A binder for this site on the TfoX N-terminal domain-containing protein from Actinomycetota must cover a patch of methionines and aromatic rings while accommodating the polar and basic groups around it. Much of that surface lies in loops. All structures and binding effects described here came from computation, not measurement.

Target sequence: MDLPKHSDEAKERFRSLVTPAPGVEVRPMFGSVGAFVNGTMFAGLFGADVGVKLDEAGLEELRALPGSGPFGPEGRPMGGWLSLPAELDDTARSAWVDRARDHVATLPPKVRKPKRQAPRRPERA

Starting binder sequence: MSKKERKRKRGLKKLRKLAKELKEFIKKTKNPEAIRVARILLQIASFYIDDPDNEDKEKAAKILKRYFRVLKEVSDKSPEVIKEAIKKA

The two are predicted to dock like this:
């Protein structure tokens, strides 16, 4: 696995790609940054790569662009994710990030309990 | 509860345990390169944890455990030795 580097400039640029909206957060992630809608990640920075989570139609369209590629650790790409071509300008990148947000926003929300002092037991039969 | 749902829950549990172990490793380890690699493994684990319908959590946990095992074996070595070991893992 090639080891990524996360410059402050790359993180600031990533943050600028995310359109502000209700329920949308950009959070630090162990030296990098990710974007979340209603608690579910739709875009992230891995090294210099901006990755987005899309439906099947979106993945097909993005894969057709030269310079797109797998997102995630080498040899173990994340299903449903692709990295954006480095050649795209920030307007085009932000449009793909918006599309990812809209896709993930239509998914069933993850069932999460509010954070508590004591962890809850997992559901059991 | 479906077989797929049980597998996702097992994978999620393994990834959360691994993330906890990586955080403890970072607290105890003095080598800056080893810390940097551990943070990268944490970031990867977090991507899988925060993608709730991902079907590959258990596989990701297995692979990340392998990288962490290698990292622990070389954690006192030079940055070049660490980078090469992780690249080949």
């Amino acid at each position: 696995m090639d080891l990524p580097k996360h410059s402050d400039e790359a993180k600031e640029r990533f943050r600028s790609l995310v359109t502000p909206a209700p329920g949308v957060e950009v959070r630090p992630m162990f030296g990098s940054v990710g974007a979340f809608v209603n608690g579910t990640m739709f875009a992230g920075l891995f090294g210099a790569d901006v990755g987005v989570k899309l439906d099947e139609a979106g993945l097909e369209e993005l894969r057709a662009l030269p310079g797109s590629g797998p997102f995630g650790p080498e040899g173990r790409p994340m299903g449903g994710w692709l990295s954006l071509p480095a050649e795209l300008d920030d307007t085009a990148r932000s449009a793909w990030v918006d599309r990812a947000r809209d896709h993930v926003a239509t998914l069933p929300p993850k069932v999460r309990k509010p954070k508590r002092q004591a962890p809850r037991r997992p559901e059991r039969a | 509860m479906s077989k797929k749902e049980r597998k996702r829950k097992r994978g999620l549990k393994k990834l959360r345990k691994l993330a906890k172990e990586l955080k403890e490793f970072i607290k105890k380890t003095k080598n800056p390169e080893a810390i940097r690699v551990a943070r990268i493994l944490l970031q990867i684990a977090s991507f899988y944890i925060d993608d709730p319908d991902n079907e590959d959590k258990e596989k990701a946990a297995k692979i990340l455990k392998r990288y962490f095992r290698v990292l622990k074996e070389v954690s006192d070595k030079s940055p070049e030795v660490i980078k090469e070991a992780i690249k080949k893992a």

The binder had 89 residues in four helices, with helix 2 lying against the target. Each mutant was made from the best design so far and compared with it. All substitutions were in the binder.

## Mutant 1

D56L/K59N/K87L was a poorer predicted binder. Loop residue D56 had grazed target G79, K59 in helix 3 had rested against the like-charged target R76, and K87 in helix 4 had shared a backbone hydrogen bond with target M1. The mutant could not be placed reliably, and the old contacts did not explain why removing a likely repulsion brought no net gain.

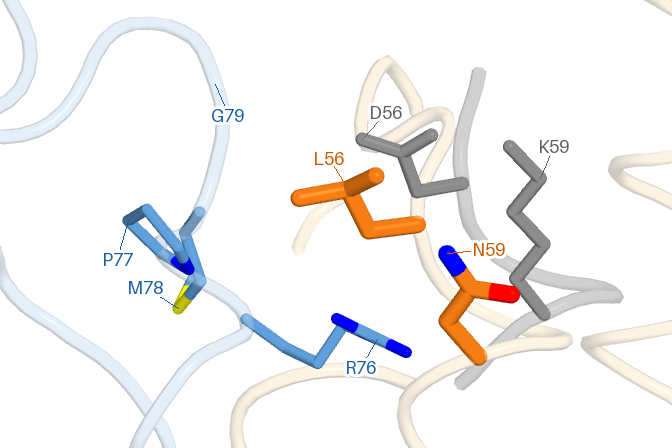
D56L and K59N near target R76 and G79, with old side chains gray, new ones orange and target residues blue. The close-ups each come from a single predicted structure, whose polar contacts are dashed; some don't hold up in repeat predictions, and the text doesn't count them.

## Mutant 2

Q43A was predicted to be deleterious. From helix 2, the glutamine had hydrogen-bonded to target H6, S32 and the L45 backbone, and packed against S32 and F46. Alanine can neither reach as far nor make side-chain hydrogen bonds, which probably explains why no dependable complex emerged.

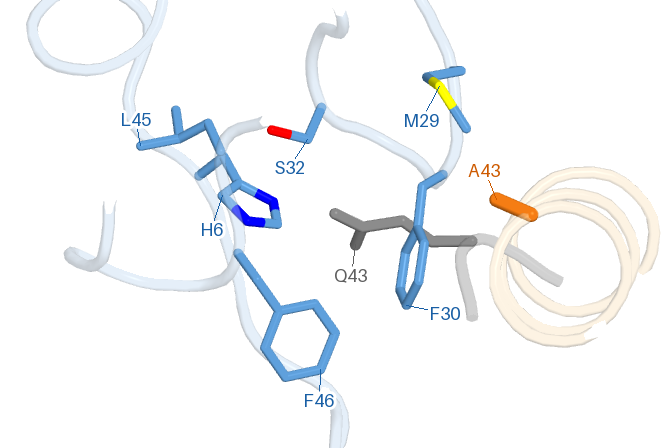
Q43A with target H6, S32, L45 and F46.

## Mutant 3

Computed binding went down with K23L/P52N/D53Q. K23 in helix 1 had leaned on target F30, while in the loop after helix 2, P52 had brushed target T40 and D53 had formed a salt bridge with target K53. The binding mode became uncertain, perhaps because the loop lost both a charge and its stiffening proline.

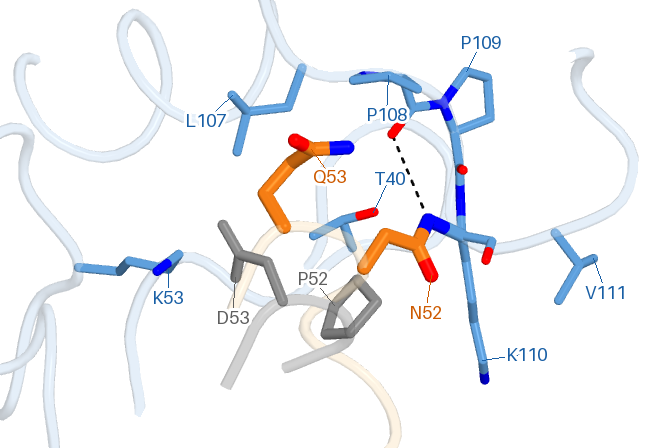
P52N and D53Q near target T40, K53 and K110.

## Mutant 4

F47K/D51N/I86V ranked worse in the predictions and had no well-defined placement. F47 in helix 2 had sat among target M29, M41, F46, F71 and M78, where a lysine charge would be costly to bury. Asparagine could not keep the salt bridge between loop residue D51 and target K53, and valine shortened I86, which had packed on target M1 from helix 4. Any of these could have contributed.

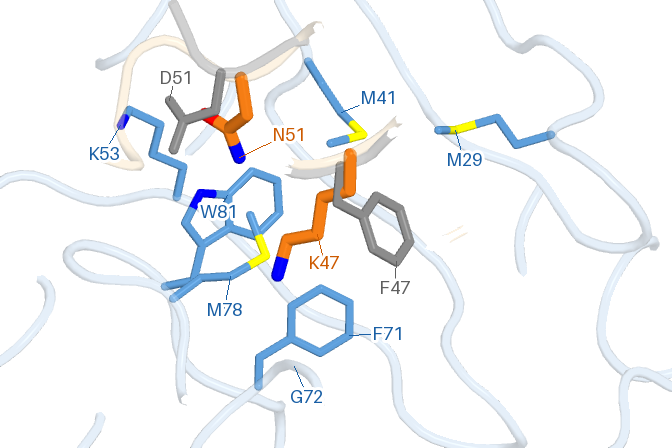
F47K and D51N, laid onto the earlier design's pose, with target M41, K53, F71 and W81.

## Mutant 5

V37E/S46A/F47W, all in helix 2, gave a poorer predicted binder. V37 had packed against target L3, and S46 against target F30. The new contacts could not be established, but a charge beside L3 or an oversized ring in the pocket around position 47 would be plausible causes.

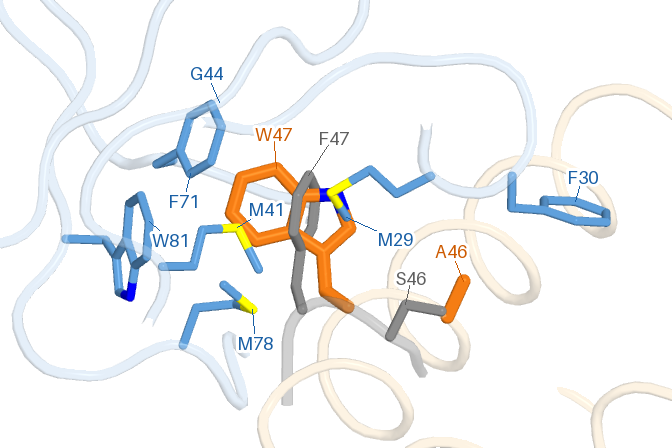
F47W and S46A among target F30, M41, F71 and M78.

## Mutant 6

R36E/N54F/K87S was predicted to be deleterious, and its position on the target was unresolved. R36 in helix 2 had packed on target L3 and hydrogen-bonded to the P4 backbone, a bond that glutamate cannot donate. Loop residue N54 had only skimmed target G79, and K87 had bonded to target M1 through its backbone. The arginine was a likely loss, though it was not tested alone.

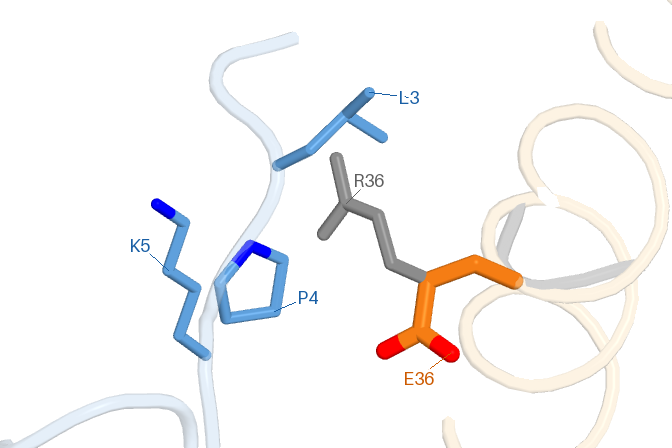
R36E, laid onto the earlier design's pose, beside target L3, P4 and K5.

## Mutant 7

Computed binding went up with D50S. At the end of helix 2, aspartate had simply packed against target M41. Serine kept that contact, touched target F36 and gained a backbone-to-backbone hydrogen bond with M41. A smaller, uncharged side chain probably let the main chains approach more closely. This became the best design so far.

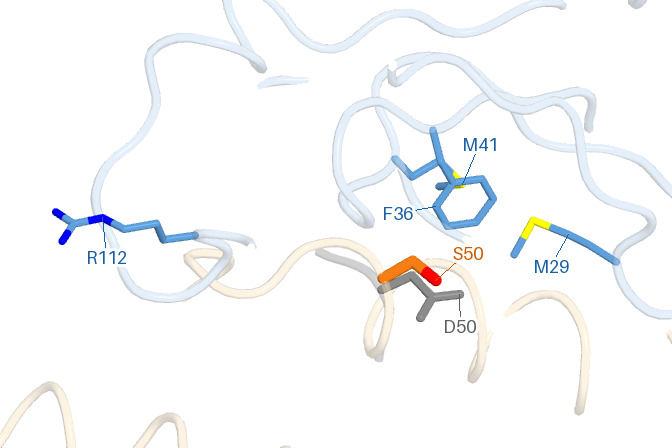
D50S beside target F36 and M41.

## Mutant 8

I44V/Y48W/I86M ranked far worse in the predictions. In helix 2, I44 had packed against target M1, F46 and P73, and Y48 against target M78; I86 had also touched M1. No credible arrangement was found. All the replacements were hydrophobic, suggesting that shape mattered as well as nonpolar character.

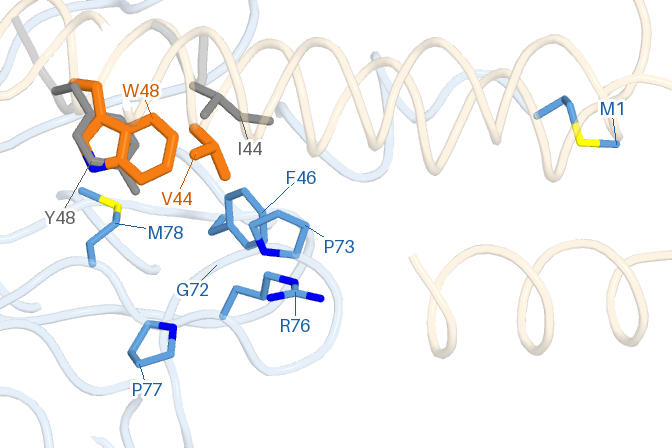
I44V and Y48W with target M1, F46, P73 and M78.

## Mutant 9

S50V produced a much poorer predicted binder, with no reliable model of the complex. Valine branches next to the backbone and may have obstructed the close approach that let serine hydrogen-bond to target M41. Since serine had also outranked aspartate, small size seemed to be what this position required.

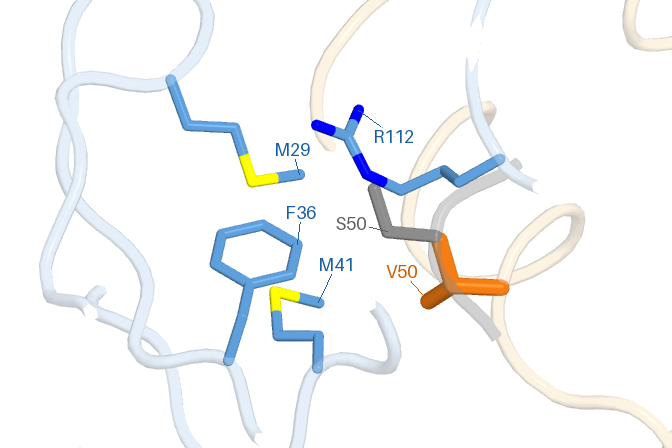
S50V beside target F36 and M41.

## Mutant 10

With I40L/F47M/K59E, computed binding went up sharply. In helix 2, L40 kept the isoleucine's contacts with target L3 and P4 and also reached target F46. M47 gave up target M29 but retained M41, F46, F71 and M78, its flexible chain perhaps fitting the pocket more easily than a ring. Neither lysine nor glutamate at 59 made a persistent contact, although a negative charge should suit nearby target R76. Binder R36 also gained a hydrogen bond to the target L3 backbone and packing against K5. The credit could not be divided, and all three substitutions were carried forward.

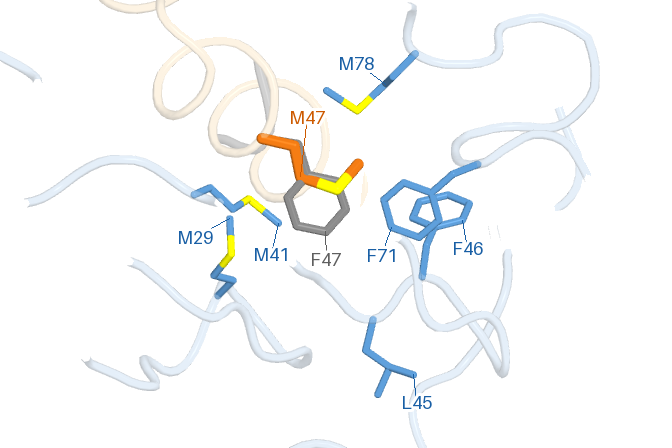
F47M among target M41, F46, F71 and M78.

## Mutant 11

R39K/D53E/Y67K was predicted to be neutral. K39 in helix 2 still packed on target F30, and K67 in helix 3 on target M1, presumably through their hydrocarbon stems. D53 had by now only marginal contact with target K53 and L107, whereas the longer glutamate formed a salt bridge with the first and packed on the second. Binder L41 reached target M1 and Y48 hydrogen-bonded to the target R76 backbone, but Q43 lost its packing on target F46. With no net gain, the substitutions were not kept.

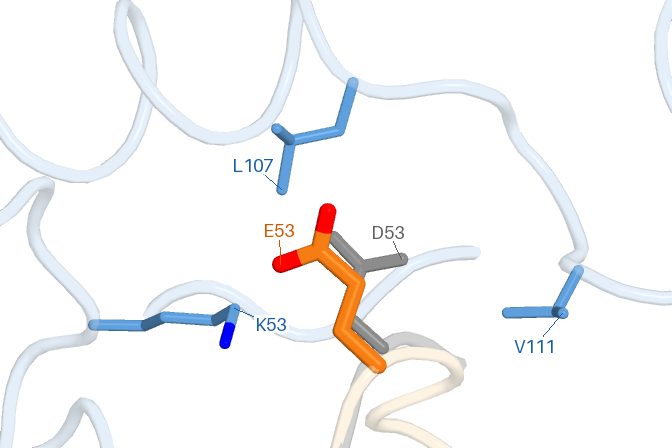
D53E with target K53 and L107.

## Mutant 12

E33R/N54R/Y67F was a much poorer predicted binder and found no consistent fit. E33 in helix 2 had lightly touched target L3, N54 had grazed target M78 and G79, and Y67 had packed on target M1. These modest contacts did not account for so large a drop, though added arginines may have been unwelcome at a site edged with basic residues.

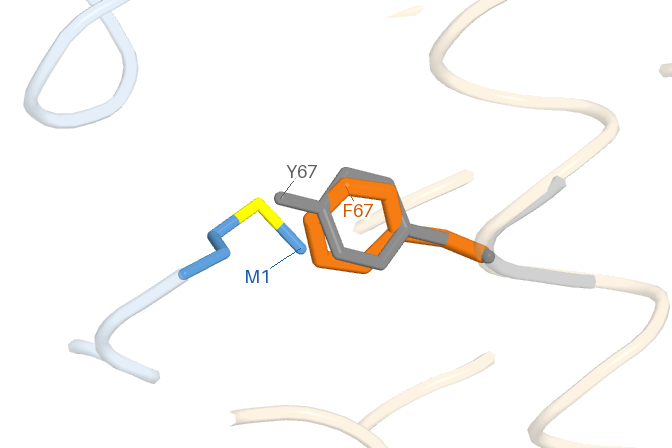
Y67F, laid onto the earlier design's pose, beside target M1.

## Mutant 13

I44E was predicted to be strongly deleterious. Isoleucine had nestled among target M1, F46 and P73, none of whose side chains could compensate a buried carboxylate. The loss of a trustworthy complex after this single substitution pointed to position 44 as a hydrophobic anchor.

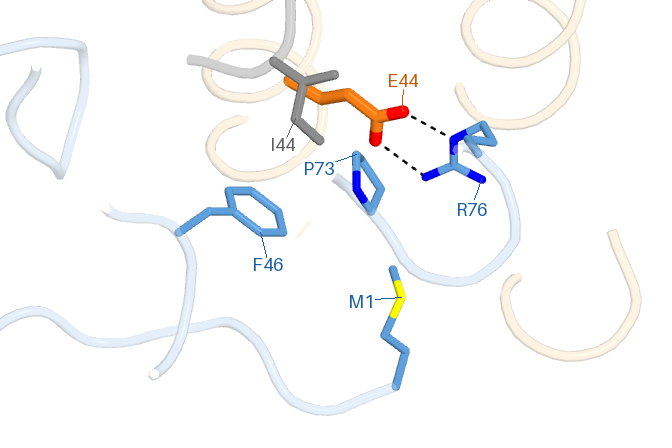
I44E among target M1, F46 and P73.

## Mutant 14

N54Q/D56Y/I63D ranked better in the predictions. Where asparagine had hardly reached the target, the longer Q54 packed on target M78 and hydrogen-bonded to the G79 backbone. Y56 turned a glancing contact with G79 into packing, as a flat ring can against glycine. In helix 3, D63 replaced isoleucine's packing on target R76 with a salt bridge.

Binder Q43 regained its hydrogen bond to target S32 but lost packing on F46. Y48 gained a bond to the target R76 backbone, while R36 lost its bonds to the target L3 and P4 backbone. The three substitutions were carried forward together, their separate effects unknown.

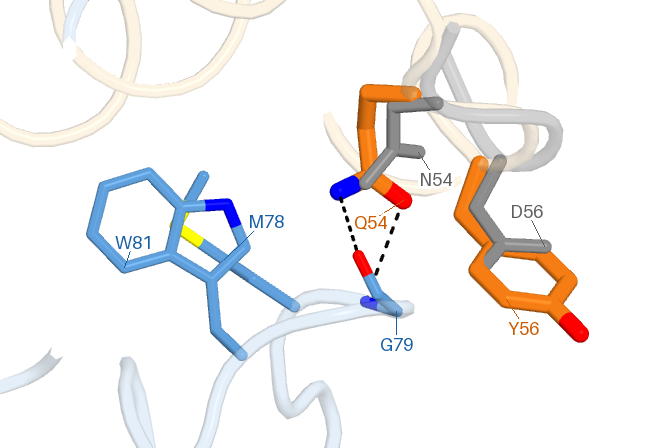
N54Q and D56Y with target M78, G79 and W81.

## Mutant 15

Computed binding went down steeply with R16M/Y48L/D51M, leaving the docking uncertain. R16 in helix 1 had made no lasting contact. Leucine lacked the hydroxyl with which Y48 could bond to the target R76 backbone, and methionine could not replace D51's salt bridge to target K53 or its hydrogen bond to W81. Losing these polar links was the likeliest cause.

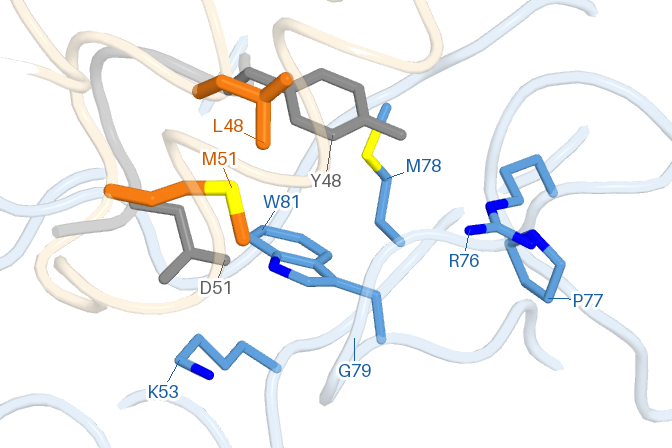
D51M and Y48L with target K53, R76, M78 and W81.

## Mutant 16

K9L/Y48L/P52Q also ranked far worse in the predictions, without a convincing bound structure. K9 in helix 1 had had no regular partner, whereas P52 had packed against target T40 and K110. The recurrence of Y48L suggested that the tyrosine mattered, but a loosened loop could also have been responsible.

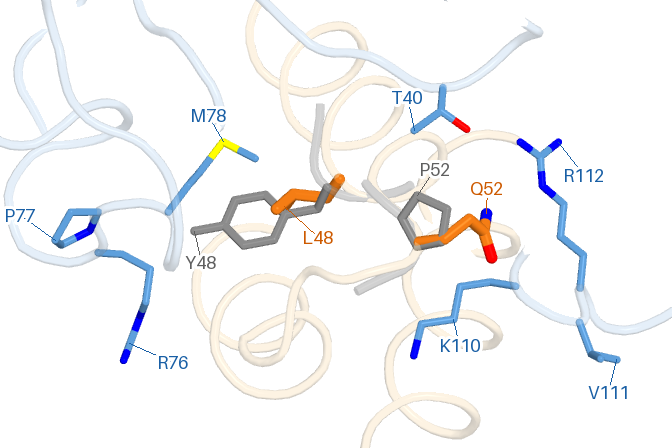
P52Q and Y48L, laid onto the earlier design's pose, with target T40, R76, M78 and K110.

## Mutant 17

R36H/L42H/K87Q was a much poorer predicted binder. H36 hydrogen-bonded to the target P4 backbone and packed on K5, which arginine had only brushed. H42 in helix 2 still touched target F30, though with a more polar group than leucine. Q87 lost the backbone bond to target M1 and merely skimmed M1 and D2.

Binder I26 and L41 gained packing on target F30 and M1, respectively. However, Q43 lost its bond to target H6, S46 left target F30, and Y56 left target G79. The interface seemed to have shifted, with losses outweighing gains.

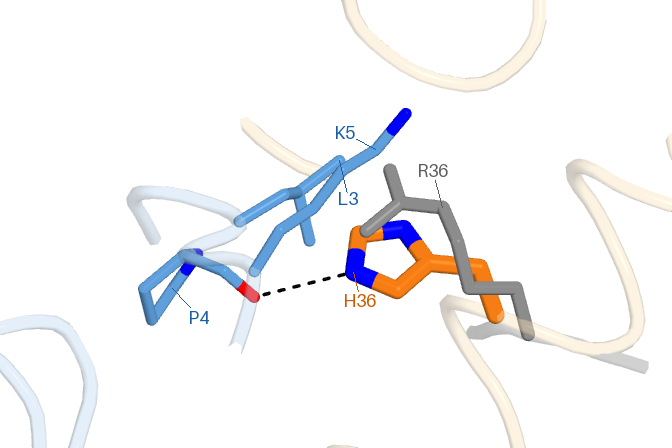
R36H beside target L3, P4 and K5.

## What the target wants

The best design overall was mutant 14, carrying I40L/F47M/D50S/N54Q/D56Y/K59E/I63D. It was a far better predicted binder than the starting design, and its interface was modelled with confidence.

Final binder sequence: MSKKERKRKRGLKKLRKLAKELKEFIKKTKNPEAIRVARLLLQIASMYISDPDQEYKEEAAKDLKRYFRVLKEVSDKSPEVIKEAIKKA

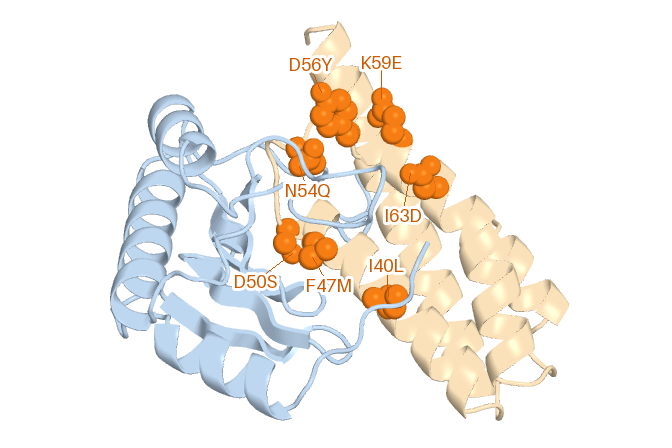
The final complex, with the target pale blue, the binder pale orange and side chains that differ from the start as orange spheres.

The predictions favored a hydrophobic face on helix 2: L40 and I44 against the target's N-terminus and F46, and M47 among target M41, F46, F71 and M78. Beside these, they favored glutamine at 43 for hydrogen bonds to target H6, S32 and L45, and a small serine at 50 against target M41. The evidence was clearest at 43, 44 and 50, where single substitutions were tested.

Around this core, the favored design had aspartates at 51 and 63 paired with target K53 and R76. Y48, Q54 and Y56 covered the target loop from R76 to G79, L42 lay against target F30, and the helix 4 backbone bonded to target M1.

The predictions disfavored truncating Q43, placing an acid at 44 and putting a branched side chain at 50. Less certainly, because other substitutions accompanied them, they argued against lysine or tryptophan at 47 and against giving up Y48, D51 or P52.